# Nanobody mutations against an SH3 domain-containing protein

The target is an SH3 domain-containing protein from Sphingomonadales, possibly a single domain of it: MDKPDPRSVPLRGDLAHIALAGKYFVPHYAVPQPRTVMPGGAPLLAADEDGGEELCSLMEGDSFEVLDIAGAWAWGCLSVDGPVGYVQLDRLEPLS

The starting nanobody, numbered sequentially along its chain like the target, is: EVQLVESGGGLVQAGGSLRLSCVASGIIDPNSGMAWYRQPPGNERDWVATIFRTITLYADSVKGRFTVSRDNAKNTLYLQMNSLEPEDTATYYCWDKRNNIWGQGTLVTVSS

This is the structural model for those sequences.
């Protein structure tokens, strides 16, 4: 009986990273959309707000797996087994 | 099949230190995420710390007191626990997040 932490497992109430299928059961699974971090980097935050706790710093060129986009924020992870959080969408390179 | 074995638990007085080890029986990808969880008596397993590449994350209750690290050459994950409190009493488990494999746990008892 484990209690996944939202900063460590890319799972939230109704949505999880597709690689968690068969391990956690939720209504929806997201296929990650990898995006590259813009020049200047970006903080990975625990919440979708500017004052949120910074979990780590992403560097220019890092790949961030986007699982959901709401407003100015992308929710995702560095990897299914890595840190999970929010990055400002304008800090990610546009999809071509 | 990879197996994880924790060790280093025991009885320690409040304010003391312990270092836990988690040894893998097979090769673990050095870039994969691993974590420590703990289960206090009569409670659910709670997250303690995660290591992914060089990035470390900690639960608020252990920040500044616990340090997670790994030695990839030895296939070993460590948890250094300082300034231990009675509330840290729990069975500590390591978790291979990529393969969803848990160790069997090592008991830490912190006496007041």
């Amino acid at each position: 009986m484990d209690k996944p932490d939202p900063r460590s497992v890319p799972l939230r109430g109704d949505l999880a990273h597709i690689a968690l299928a068969g391990k956690y059961f939720v209504p929806h699974y997201a296929v990650p959309q990898p995006r590259t971090v813009m020049p200047g980097g970006a903080p990975l935050l625990a919440a979708d707000e500017d004052g949120g706790e910074e979990l780590c710093s992403l560097m220019e060129g890092d790949s961030f797996e986007v699982l959901d986009i709401a407003g100015a924020w992308a929710w995702g992870c560095l990897s299914v087994d890595g840190p999970v959080g929010y990055v400002q969408l304008d800090r990610l390179e546009p999809l071509s | 099949e990879v197996q994880l074995v924790e060790s280093g638990g025991g009885l320690v007085q409040a304010g003391g230190s312990l270092r836990l080890s988690c040894v893998a029986s097979g090769i673990i990808d050095p870039n994969s995420g691993m974590a420590w969880y703990r289960q206090p008596p009569g409670n659910e397993r709670d997250w303690v710390a995660t290591i992914f590449r060089t990035i470390t994350l900690y639960a608020d209750s252990v920040k500044g007191r616990f340090t997670v690290s790994r030695d990839n050459a030895k296939n070993t994950l460590y948890l250094q626990m300082n300034s231990l409190e009675p509330e840290d009493t729990a069975t500590y488990y390591c978790w291979d997040k990529r393969n969803n494999i848990w160790g069997q746990g090592t008991l830490v008892t912190v006496s007041s």

Every structure and ranking here comes from computational prediction, and none has been measured in an assay.

1. What happens when the starting nanobody takes F52P in CDR2 and R98E in CDR3? The variant ranks far worse, with no dependable predicted complex. Originally, binder F52 lies against target L78, S79, D81, G82 and P83, while binder R98 forms a salt bridge with D81. Proline removes the broad ring, and glutamate could put a negative charge beside another. Either might be responsible.

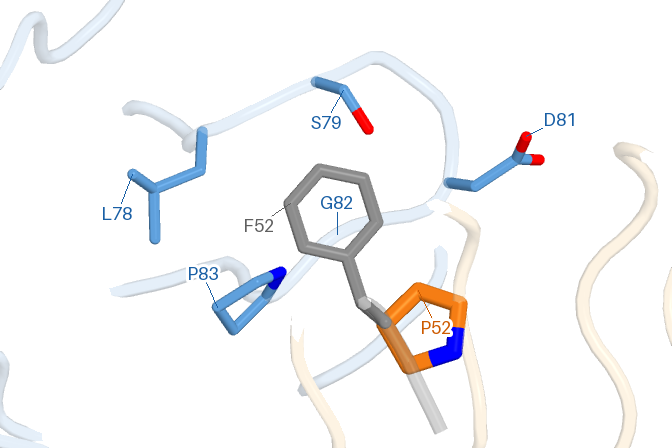
F52P near target L78, S79 and D81 to P83, with the old side chain gray, the new one orange and target residues blue. Throughout, dashed lines are the polar contacts of just the one model drawn; the text counts only contacts that most of the models share.

2. How does F52H fare alongside K97Y in CDR3? This pair also ranks far worse, and its placement on the target is uncertain. Binder K97 normally hydrogen-bonds to target S8 and to the backbones of S8 and D81. Tyrosine is bulkier and lacks lysine's flexible, charged tip, while histidine is smaller and more polar than phenylalanine. Their effects cannot be separated.

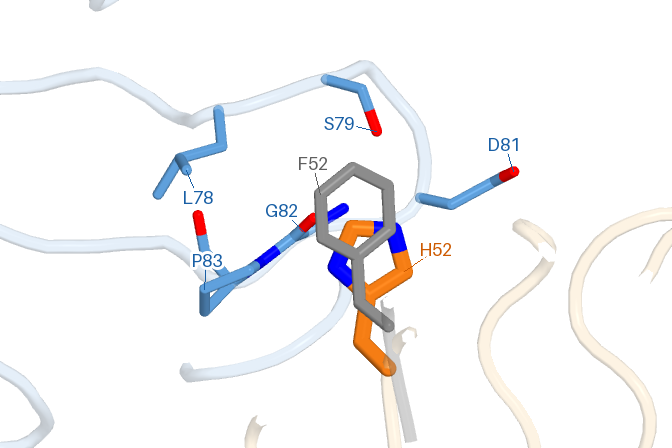
F52H with target L78, S79 and D81 to P83.

3. Can the aromatic ring move along CDR2, through F52L and L57Y? The ranking is far worse, and no reliable binding arrangement emerges. In the starting design, binder L57 touches target L55 and P83, sharing that proline with binder F52. The mutations shrink one side chain and enlarge the other, so this patch may need a particular shape as well as hydrophobic character.

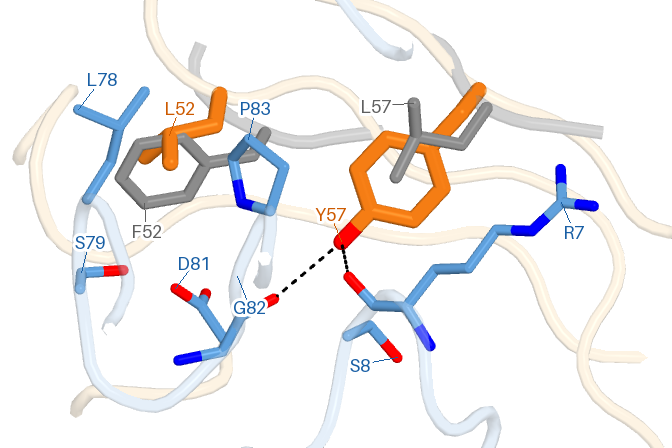
F52L and L57Y among target R7, S8, L78, S79 and D81 to P83.

4. What does G33S do on its own in CDR1? It ranks far worse, leaving the complex poorly defined. Binder G33 hydrogen-bonds to target D81 through its backbone. Serine has the same backbone atoms, so the likely difficulty is its side chain, which may crowd the site or disfavor a conformation that glycine adopts easily.

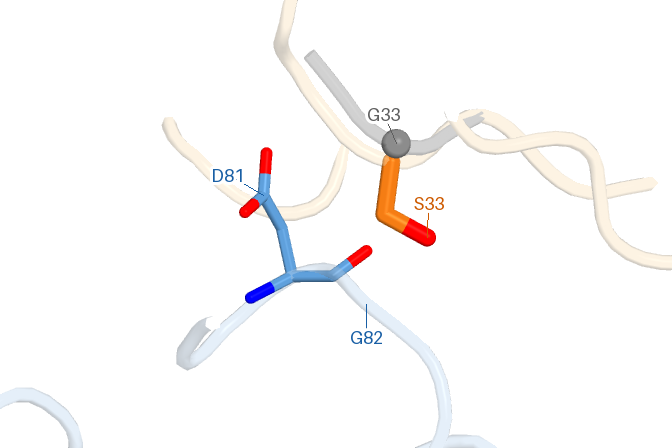
G33S laid onto the earlier design's pose, beside target D81 and G82.

5. What about T50S with I55E, both in CDR2? Together they rank far worse, and the prediction cannot place the nanobody with confidence. Binder T50 hydrogen-bonds to target S8, and binder I55 rests on target C56 and P83. Serine keeps a hydroxyl, whereas glutamate brings charge to a nonpolar contact. That makes I55E the likelier culprit, though it is not tested alone.

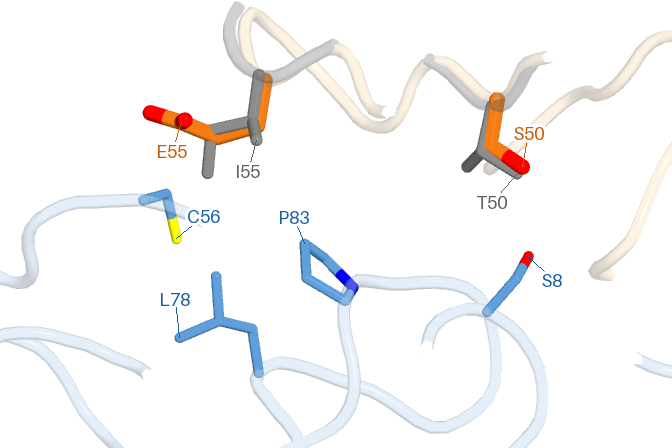
T50S and I55E laid onto the earlier design's pose, with target S8, C56, L78 and P83.

6. How does the nanobody respond to K97T in CDR3? It ranks about the same, so the starting design remains the current lead. Threonine still touches target D81 but makes none of lysine's hydrogen bonds, and binder W102 loses contact with target D2. In this background, the lysine's charge and bonds appear dispensable.

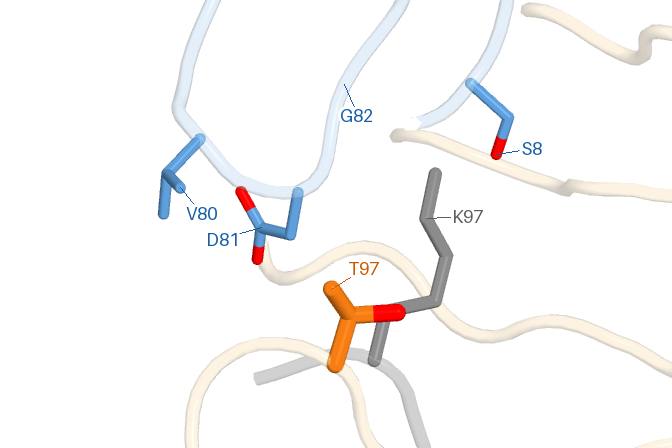
K97T with target S8 and V80 to G82.

7. Does G33A, which adds only a methyl group in CDR1, change the ranking? It ranks far worse, with no trustworthy model of the complex. Alanine and serine give the same outcome, so serine's hydroxyl is unlikely to be the whole problem. The backbone bond to target D81 probably depends on glycine's small size or conformational freedom.

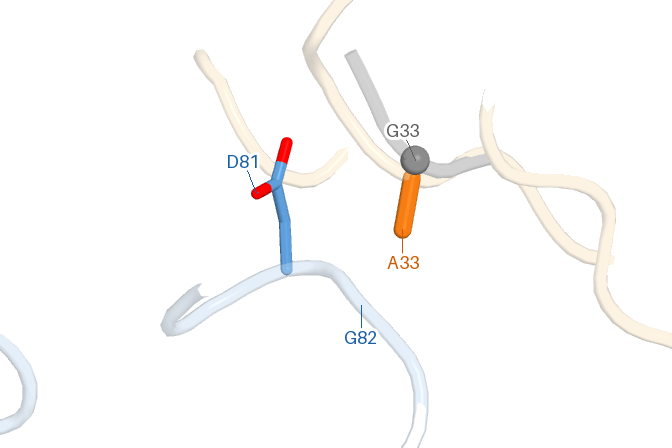
G33A laid onto the earlier design's pose, next to target D81 and G82.

8. What comes of N100F in CDR3? This variant ranks better and becomes the current lead. Asparagine touches only target K23, while phenylalanine reaches L20, K23 and Y24. A ring suits leucine, tyrosine and the hydrocarbon stretch of lysine, so added nonpolar contact plausibly explains the gain. It comes even though binder K97 loses its bond to the backbone of target D81.

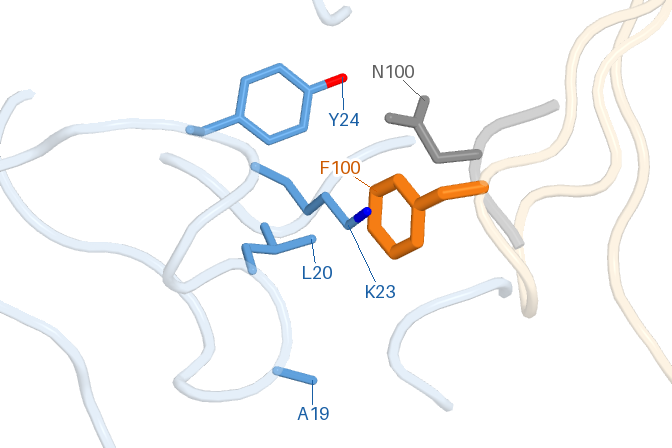
N100F with target A19, L20, K23 and Y24.

9. With F100 carried forward, how do L57F in CDR2 and F100W in CDR3 perform? They rank worse than the current lead. Binder position 57 keeps target P83 but trades L55 for R7 and S8. Tryptophan touches the same target residues as F100, and binder K97 regains its bond to the D81 backbone. The lost leucine contact or the larger ring at 100 could each contribute.

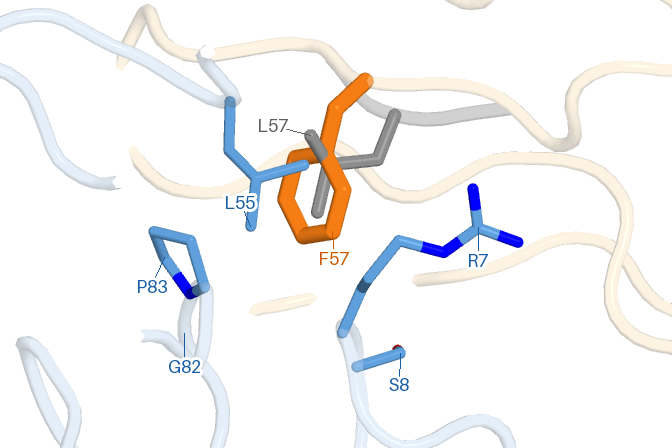
L57F among target R7, S8, L55, G82 and P83.

10. Where does F52I in CDR2, paired with K97Y in CDR3, leave the design? It ranks far worse, without a convincing predicted complex. Isoleucine is hydrophobic, but its branched shape may not cover the target's loop from L78 to P83 as a flat ring does. Tyrosine again displaces a lysine that bonds to target S8, so neither mutation can be singled out.

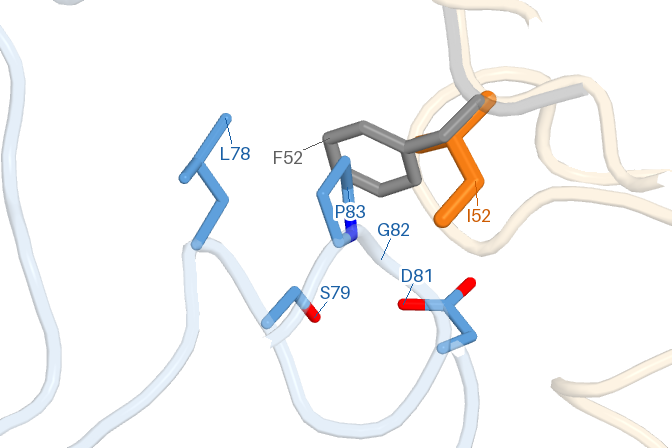
F52I laid onto the earlier design's pose, with target L78, S79 and D81 to P83.

11. What is the effect of Y58N in CDR2 with K97H in CDR3? The result ranks far worse. Binder position 58 only grazes target R7, before and after. Histidine sits against target V80 and D81 but gives up lysine's bonds to S8, and binder R98 stops nestling against D81. These shifts point toward position 97, although Y58N could affect the nanobody's own structure.

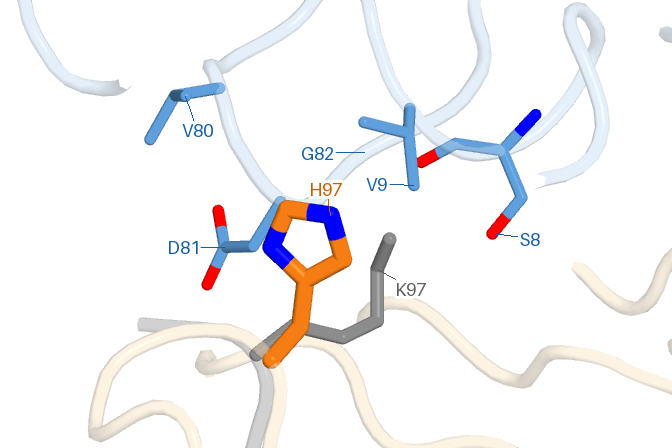
K97H with target S8, V9 and V80 to G82.

12. How does K97N alone compare with the current lead? It ranks far worse. Asparagine bonds to the backbones of target S8 and D81 and still touches D81, but the other bond to S8 disappears, as does binder W95's contact with target V9. The contacts do not readily explain so large a drop, since K97T loses more hydrogen bonds in the starting design at no clear cost.

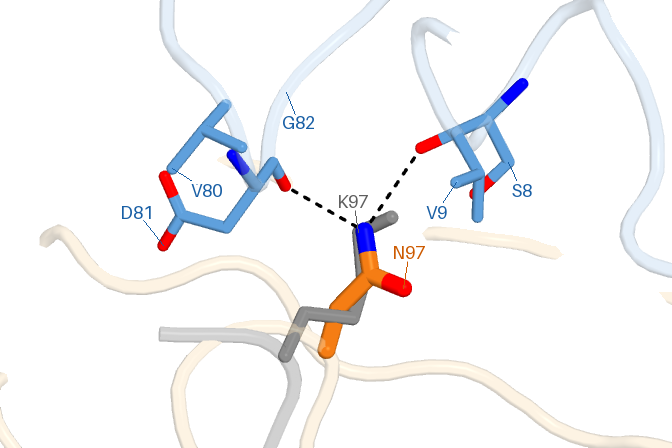
K97N beside target S8, V9 and V80 to G82.

13. What follows from F52V and I55M in CDR2? The variant ranks far worse, and the prediction settles on no reliable arrangement. In the current lead, both binder positions meet target P83, with I55 also touching C56. Valine offers much less surface than phenylalanine, and methionine is more flexible than isoleucine. Keeping both positions nonpolar is evidently insufficient here.

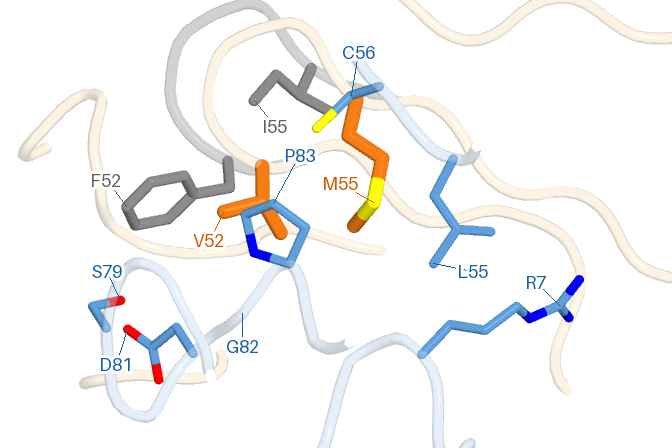
F52V and I55M with target R7, L55, C56, S79 and D81 to P83.

14. How does S32R in CDR1 combine with F100W in CDR3? This combination ranks worse. Serine and arginine alike only brush target D81, so no salt bridge is gained. Tryptophan again meets target L20, K23 and Y24. Binder K97 recovers its D81 backbone bond and binder K63 moves away from the like-charged target R7, yet neither rescues the variant. Both tryptophan variants fall behind, suggesting phenylalanine fits better, though each carries a second mutation.

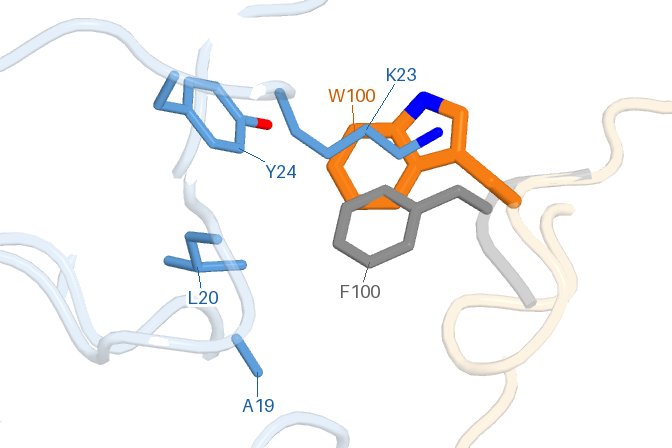
F100W with target A19, L20, K23 and Y24.

15. What does L57S do in CDR2? It ranks worse. Serine keeps target L55 but loses P83, and the surrounding contacts rearrange. Binder I55 trades target P83 for L78, binder Y37 replaces T50 as a bonding partner of target S8, and binder D60 swaps its salt bridge with target R7 for a backbone bond to E53. Leucine's bulk may help seat CDR2 against the proline.

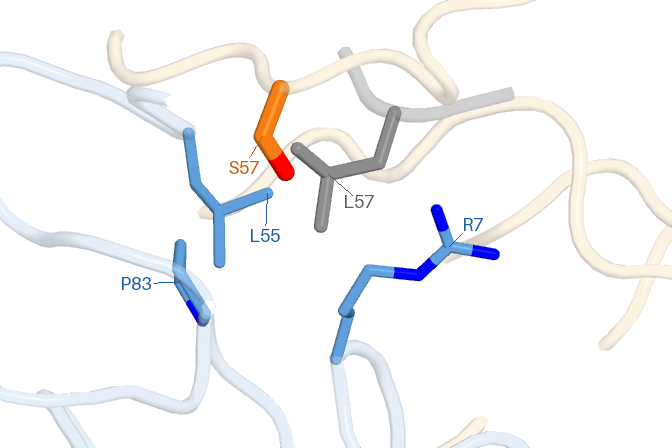
L57S near target R7, L55 and P83.

16. How do G33A in CDR1 and F100L in CDR3 fare together? They rank far worse, and the binding arrangement becomes uncertain. Leucine replaces the ring that lies on target L20, K23 and Y24. However, G33A alone has the same outcome in the starting design, probably by disturbing the approach to target D81, so this variant says little about leucine at 100.

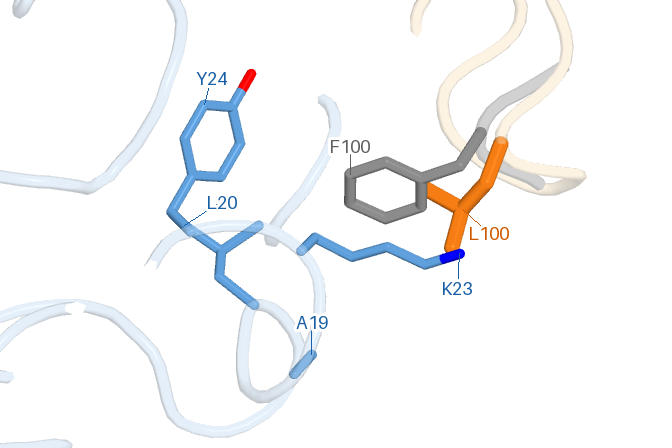
F100L laid onto the earlier design's pose, with target A19, L20, K23 and Y24.

17. What happens with K97F in CDR3? The mutation ranks far worse. Phenylalanine keeps contact with target D81 and reaches L20, but its ring cannot supply lysine's hydrogen bonds to S8. Binder W95 also loses target V9. Along with the tyrosine and histidine variants, this suggests that rings fit poorly in the polar space between target S8 and D81.

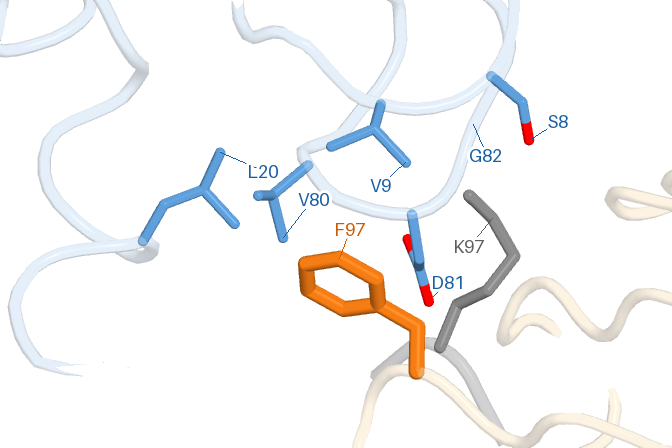
K97F among target S8, V9, L20 and V80 to G82.

18. How does the design take F52K with L57F in CDR2? It ranks far worse, with no credible placement on the target. Lysine might seem a partner for target D81, but it removes the ring spanning that loop, while L57F alters the contact with target L55 and P83. The earlier L57F variant still gives a defined complex, which casts more suspicion on F52K.

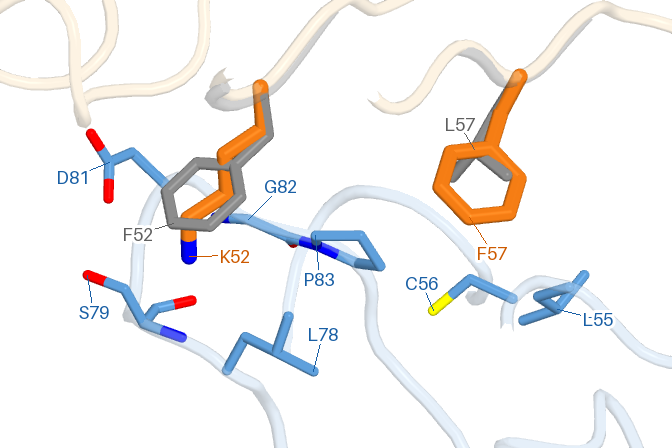
F52K and L57F laid onto the earlier design's pose, with target L55, C56, L78, S79 and D81 to P83.

19. What do W95E and K97Q do in CDR3? The pair ranks better and becomes the current lead. Glutamate gives up tryptophan's contact with target V9 and finds no steady partner. Glutamine still touches target D81 and bonds to S8, trading lysine's bond to the S8 backbone for one to the D81 backbone. In the framework, binder Y37 gains contact with target P4, and binder W47 forms a backbone-to-backbone bond with target K3. Glutamine's reach may suit the gap, or removing tryptophan may let the target's N-terminus settle closer. Neither mutation is tested alone.

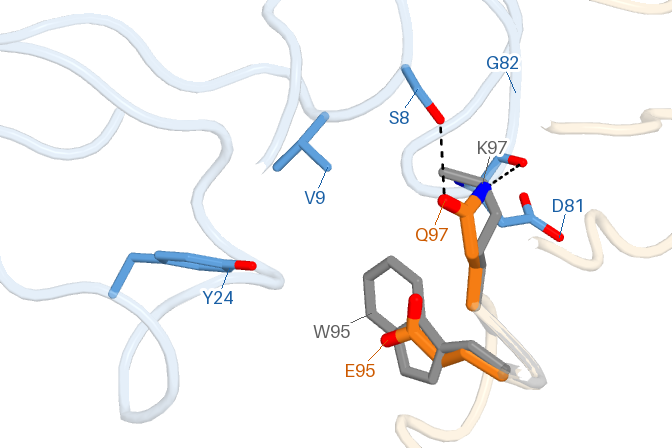
W95E and K97Q with target S8, V9, Y24, D81 and G82.

The best design overall carries W95E, K97Q and N100F, and it ranks far better than the start, with a confidently predicted interface: EVQLVESGGGLVQAGGSLRLSCVASGIIDPNSGMAWYRQPPGNERDWVATIFRTITLYADSVKGRFTVSRDNAKNTLYLQMNSLEPEDTATYYCEDQRNFIWGQGTLVTVSS

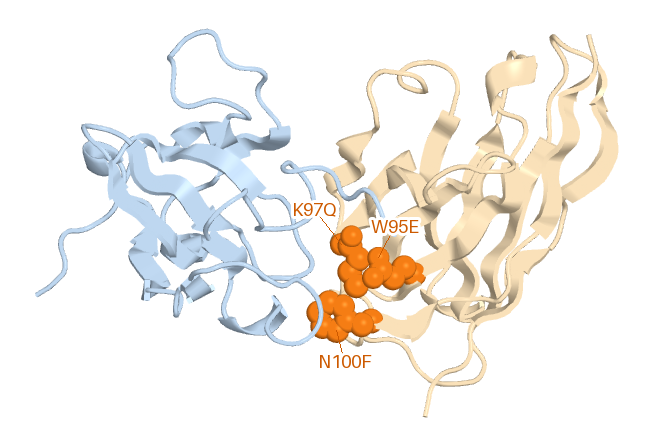
The whole final complex, with the target pale blue, the binder pale orange and side chains that differ from the start shown as orange spheres.

What does this target want from a binder? The predictions favor a close fit around its loop from L78 to P83. That means glycine at binder position 33, bonding to target D81, and phenylalanine at 52, lying along the loop. Every replacement of F52 ranks far worse, though always with a second mutation. The nonpolar binder residues I55 and L57 cover target P83 and the strand at L55 and C56, while binder R98 supplies a salt bridge to D81.

Between target S8 and D81, the predictions favor a long, flexible, polar side chain at binder position 97: lysine, or glutamine together with E95. Threonine is tolerated in the starting design. At binder position 100 they favor phenylalanine against target L20 and K23, the only gain traced to a single mutation.

The rest of the modelled interface is best preserved, though it is largely untested. Binder Y37 and R45 to W47 hold the target's N-terminal stretch, binder T50 bonds to target S8, and binder D60 and K63 form salt bridges with target R7 and E53, respectively.

The predictions argue against adding a side chain at binder position 33, putting a ring or asparagine at 97, or shrinking 57 to serine. Less certainly, they disfavor losing the phenylalanine at 52, placing a charge at 55 and enlarging 100 to tryptophan.